Designing a nanobody against YafQ

This site on the mRNA interferase YafQ poses a problem of mixed chemistry: charged side chains lie among nonpolar ones where helices, strands and loops meet. Covering nonpolar surface is generally favorable, but polar groups that lose their water need new partners. Nothing here was assayed; the structures and all effects on binding came from computation.

Target sequence: MNSKQKKAKLPRKSDHTKQFEKDWVSLSHSGRYDMRALKNTMQLLTANDEPLPAEYKDHELNGEWADHRECHVGGDFLLIYRADDKEVVFVRAGTHSELF

Starting nanobody: QVQLVESGGALVQPGGSLRLSCAASGFISRFNNPRWYRQAPGKEREWVAGMMLIVDLISYEDSVKGRFTISRDDARNTVYLQMNSLKPEDTAVYYCNVRRGRDYWGQGTQVTVSS

Co-folded model of the target and the binder:
Amino acid sequence: MNSKQKKAKLPRKSDHTKQFEKDWVSLSHSGRYDMRALKNTMQLLTANDEPLPAEYKDHELNGEWADHRECHVGGDFLLIYRADDKEVVFVRAGTHSELF
Amino acid sequence: QVQLVESGGALVQPGGSLRLSCAASGFISRFNNPRWYRQAPGKEREWVAGMMLIVDLISYEDSVKGRFTISRDDARNTVYLQMNSLKPEDTAVYYCNVRRGRDYWGQGTQVTVSS
């Protein structure tokens, strides 16, 4: 039996930075952002069952954000994170102008 | 310093249930990102379940989804792992983990599921 090429997609342990916590509090207090959508996106990245759907525009970042990825939670609402096969760390959340 | 103490491990028949507890002492007054891991003999420690307090996000390793539930009781400074529909492959030493500057681990509690 040679069907060993199934790539394991294992759930990741999750963590976040202190700045992400501050972002979360600020965004939640604002009332203008879909925090449920952000939570759902974080759940997808943590579960790691499949790559994010194309509409998230998930991609690697460069420069000072090397080793980070960005995805679109919705519209101009972004999530910046780091991930490998075992862990995901949520780094920032906010609008493009707030983060860049 | 900080200590985590797991308890509740036992020998149980397949299909049975157990509830594990992880009590914290020392300067940890609240679990921020509590996690459960397990390690079977001869294997690496593997992540089982985790909780991110700030977003109330709970996640599980695939093989335990629908059977295990992580929860917490802030008044008792304790995290729980409710394990239902236990299978022989769930046999392991179970550890709780928190990160606060660094990783803190308990000494583990043995769960044995034997047919």

Numbering runs sequentially along each chain, not by an antibody scheme, and all mutations were in the binder. The starting design, the first running best, could not be placed reliably on the target.

Trial 1 made R35L+M52E, and in silico, affinity declined relative to the running best. CDR1 lost a positive charge, while CDR2 exchanged a flexible nonpolar side chain for an acid. Neither design had a trustworthy pose, so contacts could not explain the result.

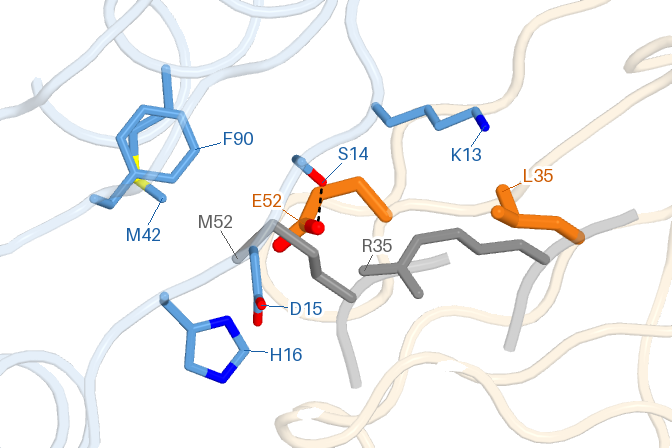
R35L+M52E near target Lys13, Asp15, His16 and Phe90, with old side chains gray, new ones orange and target residues blue. In every panel, a dashed line is a polar contact in that particular model; the discussion ignores those that don't recur across predictions.

Trial 2 tested V55T+D56A; predicted target binding diminished. In CDR2, a hydroxyl replaced one of valine's methyl groups and the neighboring acid was removed. The binder's placement stayed uncertain.

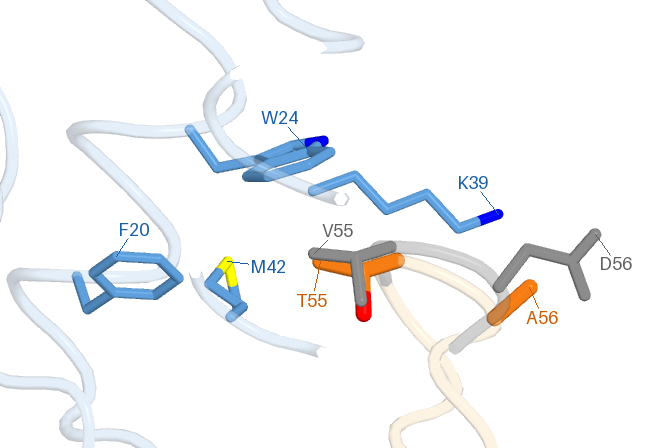
V55T+D56A with target Phe20, Trp24, Lys39 and Met42.

Trial 3, D56E+L57F, was a predicted setback. It lengthened the CDR2 acid and put an aromatic ring beside it, without yielding an interpretable interface.

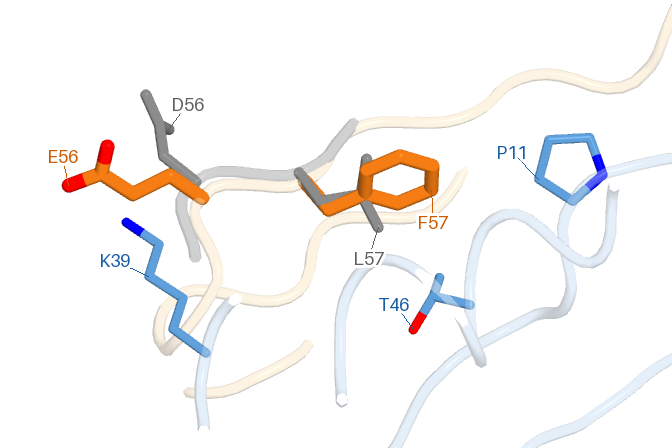
D56E+L57F with target Pro11, Lys39 and Thr46, the old binder overlaid on the new pose.

In trial 4, the S59Q variant's computed affinity fell below the running best. A small CDR2 hydroxyl became a longer amide, but no dependable pose showed what either touched.

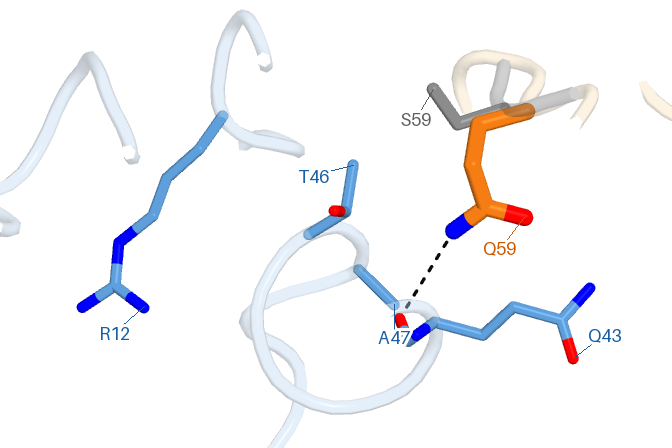
S59Q with target Arg12, Gln43 and Thr46.

Trial 5 introduced I54P+L57R; modelled binding weakened. Two hydrophobic CDR2 residues gave way to a backbone-constraining proline and a positive charge. The binding geometry remained unresolved.

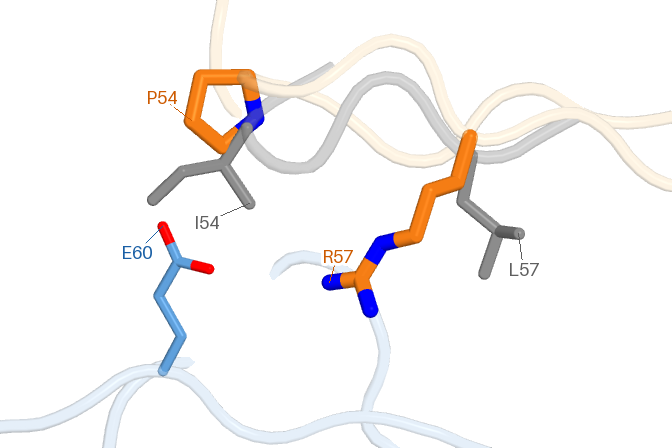
I54P+L57R with target Glu60, the old binder overlaid on the new pose.

For trial 6, R99Y+D103N, the prediction was a setback. The mutations neutralized a base and an acid in CDR3, again with no credible contacts to compare.

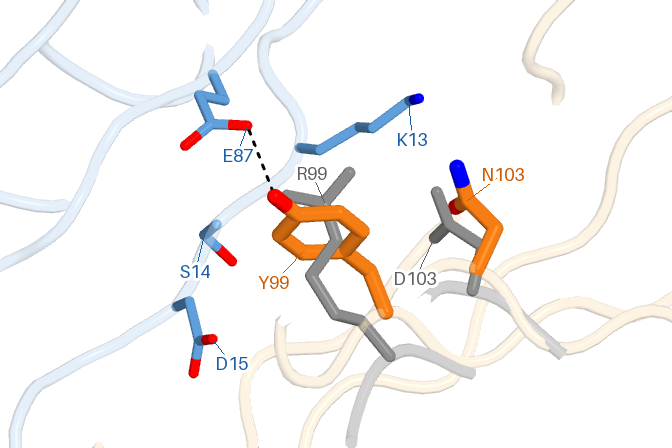
R99Y+D103N with target Lys13, Asp15 and Glu87, the old binder overlaid on the new pose.

Trial 7 made I54N+R99K, and affinity declined in silico. Position 54 in CDR2 became polar, while position 99 in CDR3 kept its charge but lost arginine's broad hydrogen-bonding group. The pose was too uncertain to suggest a cause.

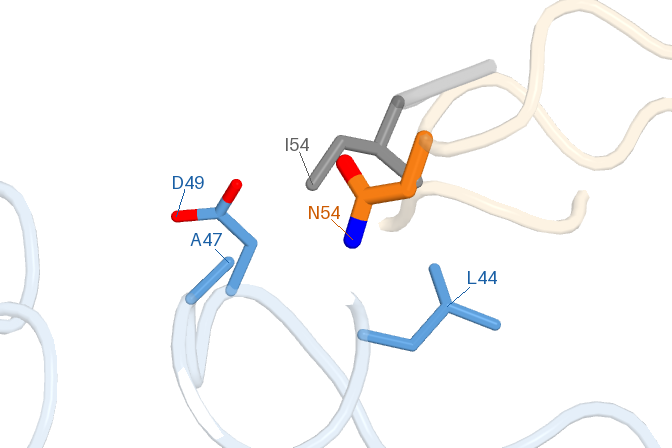
I54N with target Leu44, Ala47 and Asp49, the old binder overlaid on the new pose.

Trial 8 tested V55L+R99N; predicted binding diminished. It enlarged a CDR2 hydrophobe and removed a CDR3 charge, leaving the binder's position unsettled.

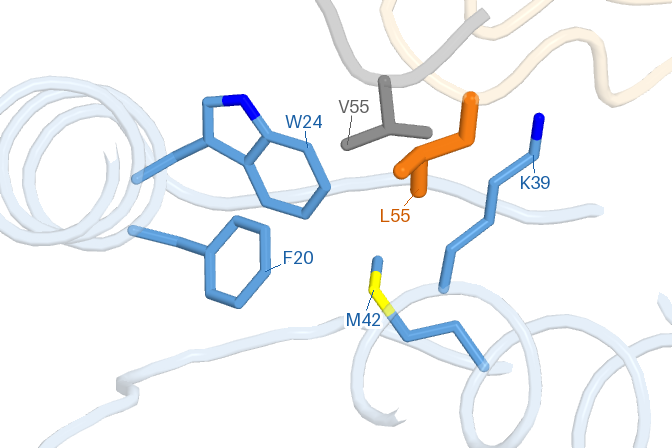
V55L with target Phe20, Trp24, Lys39 and Met42.

Trial 9, I54V+S59V, amounted to a computed setback. One CDR2 side chain shrank and another lost its hydroxyl, with no reliable interface to account for the decline.

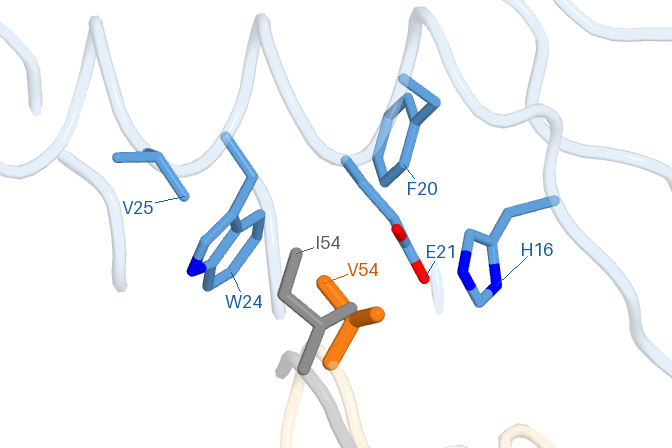
I54V with target His16, Phe20, Glu21 and Trp24.

In trial 10, the R35W+I54L variant's predicted affinity improved over the running best. A credible pose emerged. Trp35 in CDR1 lay against the target's strand residues Lys13 and Asp15, while Leu54 in CDR2 met the target's helical Trp24. Both new side chains offered nonpolar surface, which may have helped seat the binder, but their contributions were not separated. Both were carried forward.

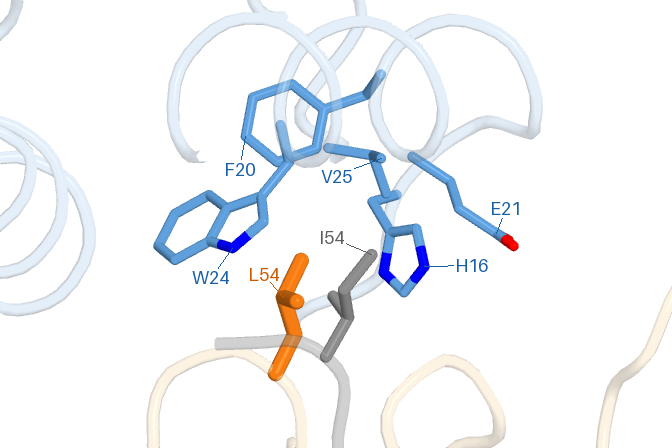
I54L with target His16, Phe20, Glu21 and Trp24.

Trial 11 introduced P34V+D56E; modelled binding was greatly enhanced. Position 34 in CDR1 made no consistent target contact before or after. In CDR2, Asp56 had formed a salt bridge with the target's Lys39, which Glu56 only grazed.

The larger changes lay elsewhere, as the pose shifted. The binder's Asn32 gained hydrogen bonds to the target's Asp15 and the backbone of His16, and also rested against His16. The binder's Phe31 left target Glu21 and Val25, and its Trp35 left Asp15. Removing proline may have let CDR1 settle along the target strand, although Glu56 could also have contributed. This design became the running best.

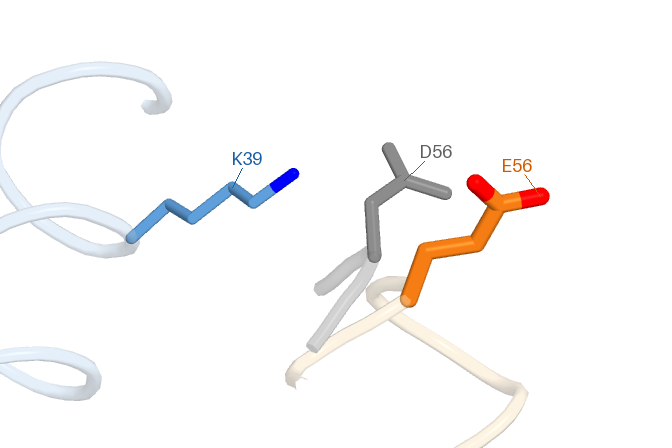
D56E with target Lys39.

Trial 12, V55W+I58T, was a predicted setback. In CDR2, Trp55 kept valine's contacts with target Trp24, Lys39 and Met42, including a backbone hydrogen bond to Lys39, and also reached His16 and Phe20. However, the binder's Leu54 lost those same His16 and Phe20 contacts, and its Leu57 lost target Phe90. Thr58 lacked the backbone hydrogen bond that Ile58 had made to target Gln43 and merely brushed Thr46. The large ring may have displaced its neighbors, though the threonine could share the blame.

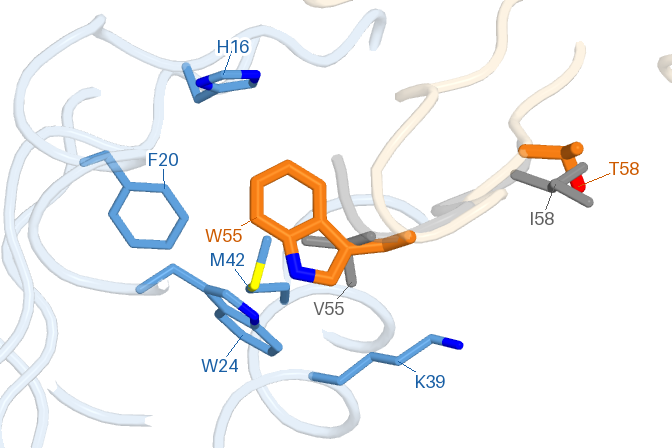
V55W+I58T with target His16, Phe20, Trp24, Lys39 and Met42.

Trial 13 made N32S+S59Y, and computed affinity fell relative to the running best. Ser32 in CDR1 kept none of asparagine's contacts with target Asp15 and His16. Tyr59 in CDR2 leaned on target Thr46, giving up serine's hydrogen bond to the Arg12 backbone. The pose moved: the binder's Phe31 regained target Glu21, but its framework Trp47 left Lys13 and its Leu57 left Met42 and Phe90. The new nonpolar contacts apparently could not replace what was lost.

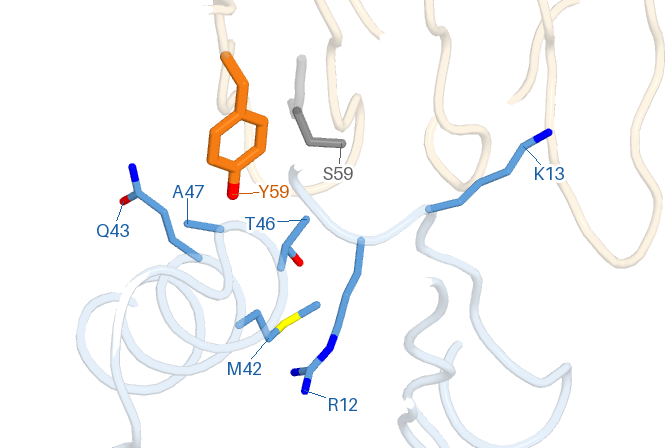
S59Y with target Arg12, Gln43 and Thr46.

Trial 14 tested N32Y+V55P; predicted binding diminished. Tyr32 also lost the links to target Asp15 and His16. Pro55 still touched target Trp24, Lys39 and Met42, but the backbone hydrogen bond to Lys39 disappeared. In a shifted pose, the binder's Ser29 and Phe31 engaged target Glu21, and its Asn33 switched from Asp15 to the Ser14 backbone. The binder's Trp47 and Met52 lost contact with Lys13 and Asp15, respectively. Either mutation could have caused the decline.

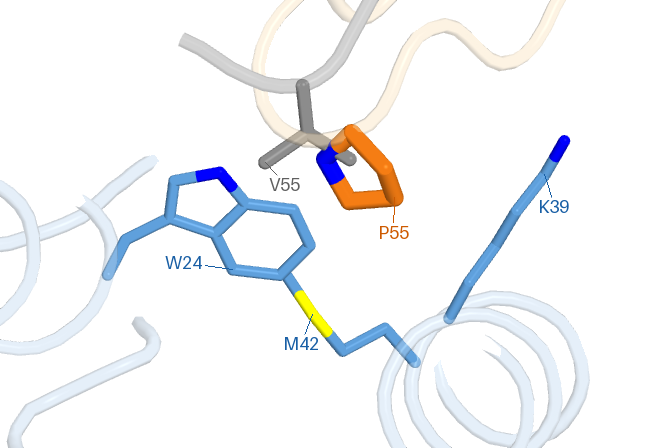
V55P with target Trp24, Lys39 and Met42.

For trial 15, L54Y, the prediction was a large setback. Leu54 had nestled among the target's His16, Phe20, Glu21 and Trp24, whereas tyrosine touched only the last two. This single mutation suggested that the largely aromatic recess was poorly suited to a bulky, rigid ring with a polar tip.

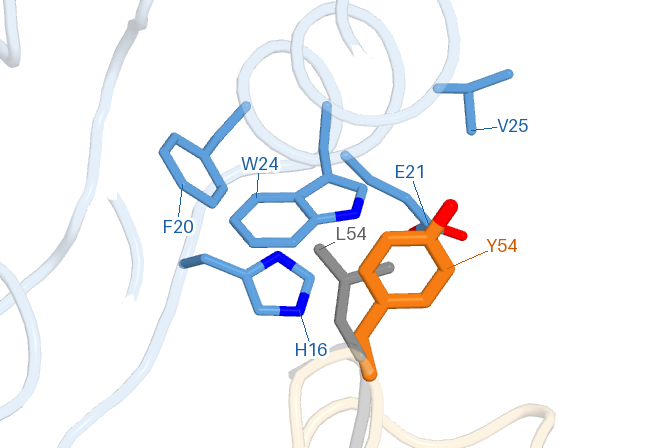
L54Y with target His16, Phe20, Glu21 and Trp24.

In trial 16, the W35R variant's affinity improved in silico over the running best. Like tryptophan, the restored CDR1 arginine lay against target Lys13, now bringing like charges close, but it added a hydrogen bond to the Ser14 backbone. The binder's Asn33 moved its hydrogen bond from Asp15 to that backbone too, and Arg100 in CDR3 gained a salt bridge with target Glu21. The binder's Tyr37 lost its hydrogen bond to Lys13. The polar gains presumably outweighed the losses and the repulsion. Arg35 was carried forward, so tryptophan had proved dispensable in this background.

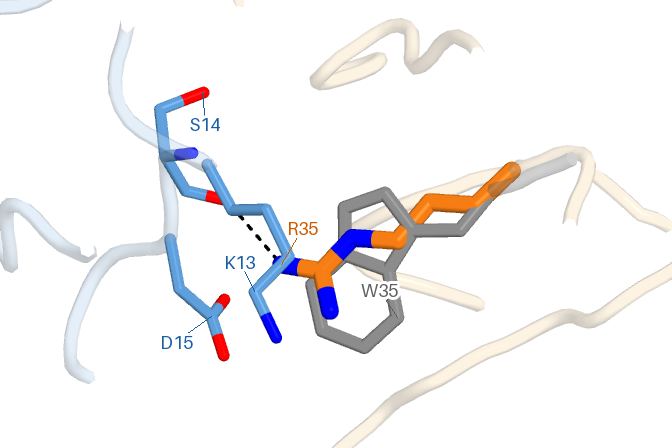
W35R with target Lys13, Ser14 and Asp15.

Trial 17 introduced N32D+R100Q; modelled binding dropped sharply. Asp32 lost the contacts with target Asp15 and His16, plausibly because it could not donate asparagine's side-chain hydrogen bonds and was repelled by Asp15. Neutral Gln100 lost the Glu21 salt bridge. New contacts from the binder's Asn33, Trp47 and Asp62 to target Asp15, Arg12 and Leu10, respectively, did not compensate. The two mutations' costs could not be separated.

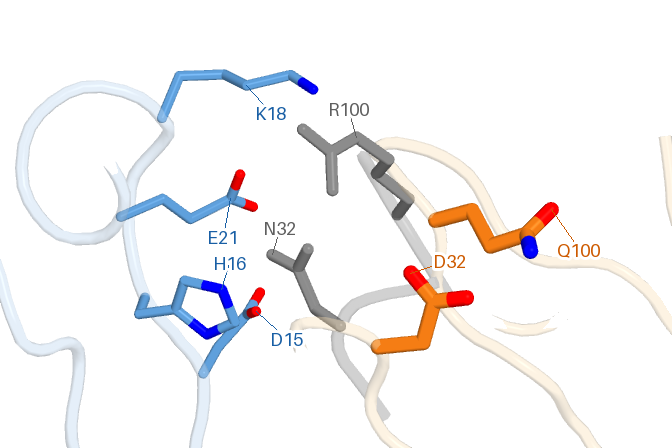
N32D+R100Q with target Asp15, His16 and Glu21.

Trial 18, L54I, was predicted to be a roughly neutral change. Isoleucine touched target Glu21 and Trp24 but not His16 or Phe20, just as tyrosine had. Those missing contacts alone therefore could not explain tyrosine's penalty, making its bulk or polarity the likelier cause. The running best kept Leu54.

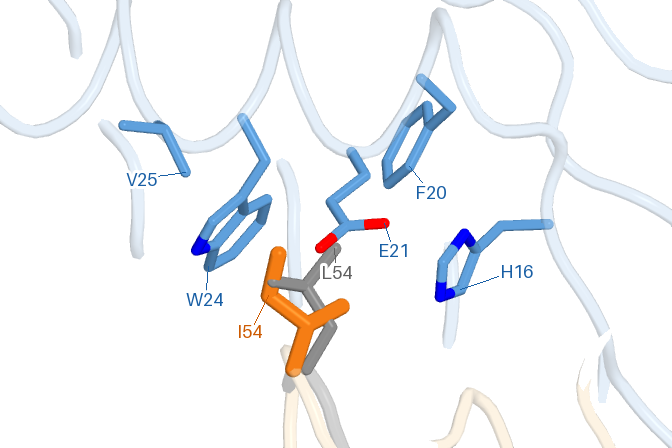
L54I with target His16, Phe20, Glu21 and Trp24.

The best design overall came from trial 16 and differed from the start by P34V+I54L+D56E. It had a confidently modelled interface and far better predicted binding than the starting nanobody.

Final sequence: QVQLVESGGALVQPGGSLRLSCAASGFISRFNNVRWYRQAPGKEREWVAGMMLLVELISYEDSVKGRFTISRDDARNTVYLQMNSLKPEDTAVYYCNVRRGRDYWGQGTQVTVSS

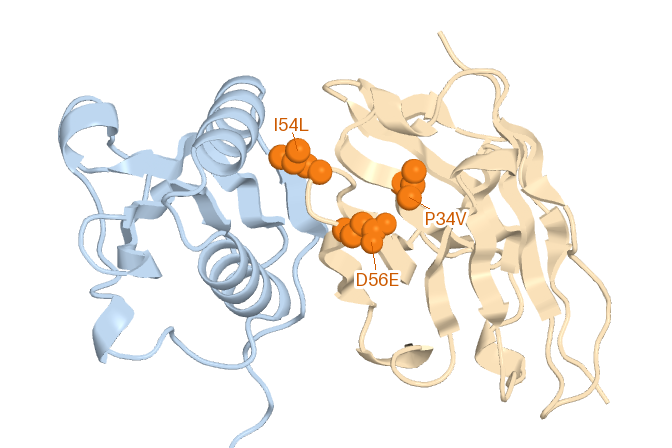
The final complex, target pale blue and binder pale orange, with the side chains changed by P34V+I54L+D56E as orange spheres.

Against YafQ, the predictions favored a binder with hydrogen-bond donors along the target's Arg12 to His16 stretch. The binder's Asn32 served Asp15 and His16, its Asn33 and Arg35 bonded to the Ser14 backbone, and its small Ser59 reached the Arg12 backbone. Arg99 and Arg100 supplied positive partners for target Asp15 and Glu21, while framework Trp47 and Asp62 rested against target Lys13 and Pro11.

For the nonpolar patch, the predictions favored moderately sized hydrophobes in CDR2: leucine or isoleucine at 54 against target Trp24, Val55 between Trp24 and Met42, and Met52 and Leu57 against Phe90. The binder's backbone at 55 and 58 added hydrogen bonds to target Lys39 and Gln43. Val34 and Glu56 were favored as a pair despite making little direct contact.

The clearest substitution to avoid was tyrosine at 54. Replacing Asn32, neutralizing Arg100, putting tryptophan or proline at 55, or enlarging Ser59 also accompanied weaker predicted binding, though most of that evidence came from paired mutations.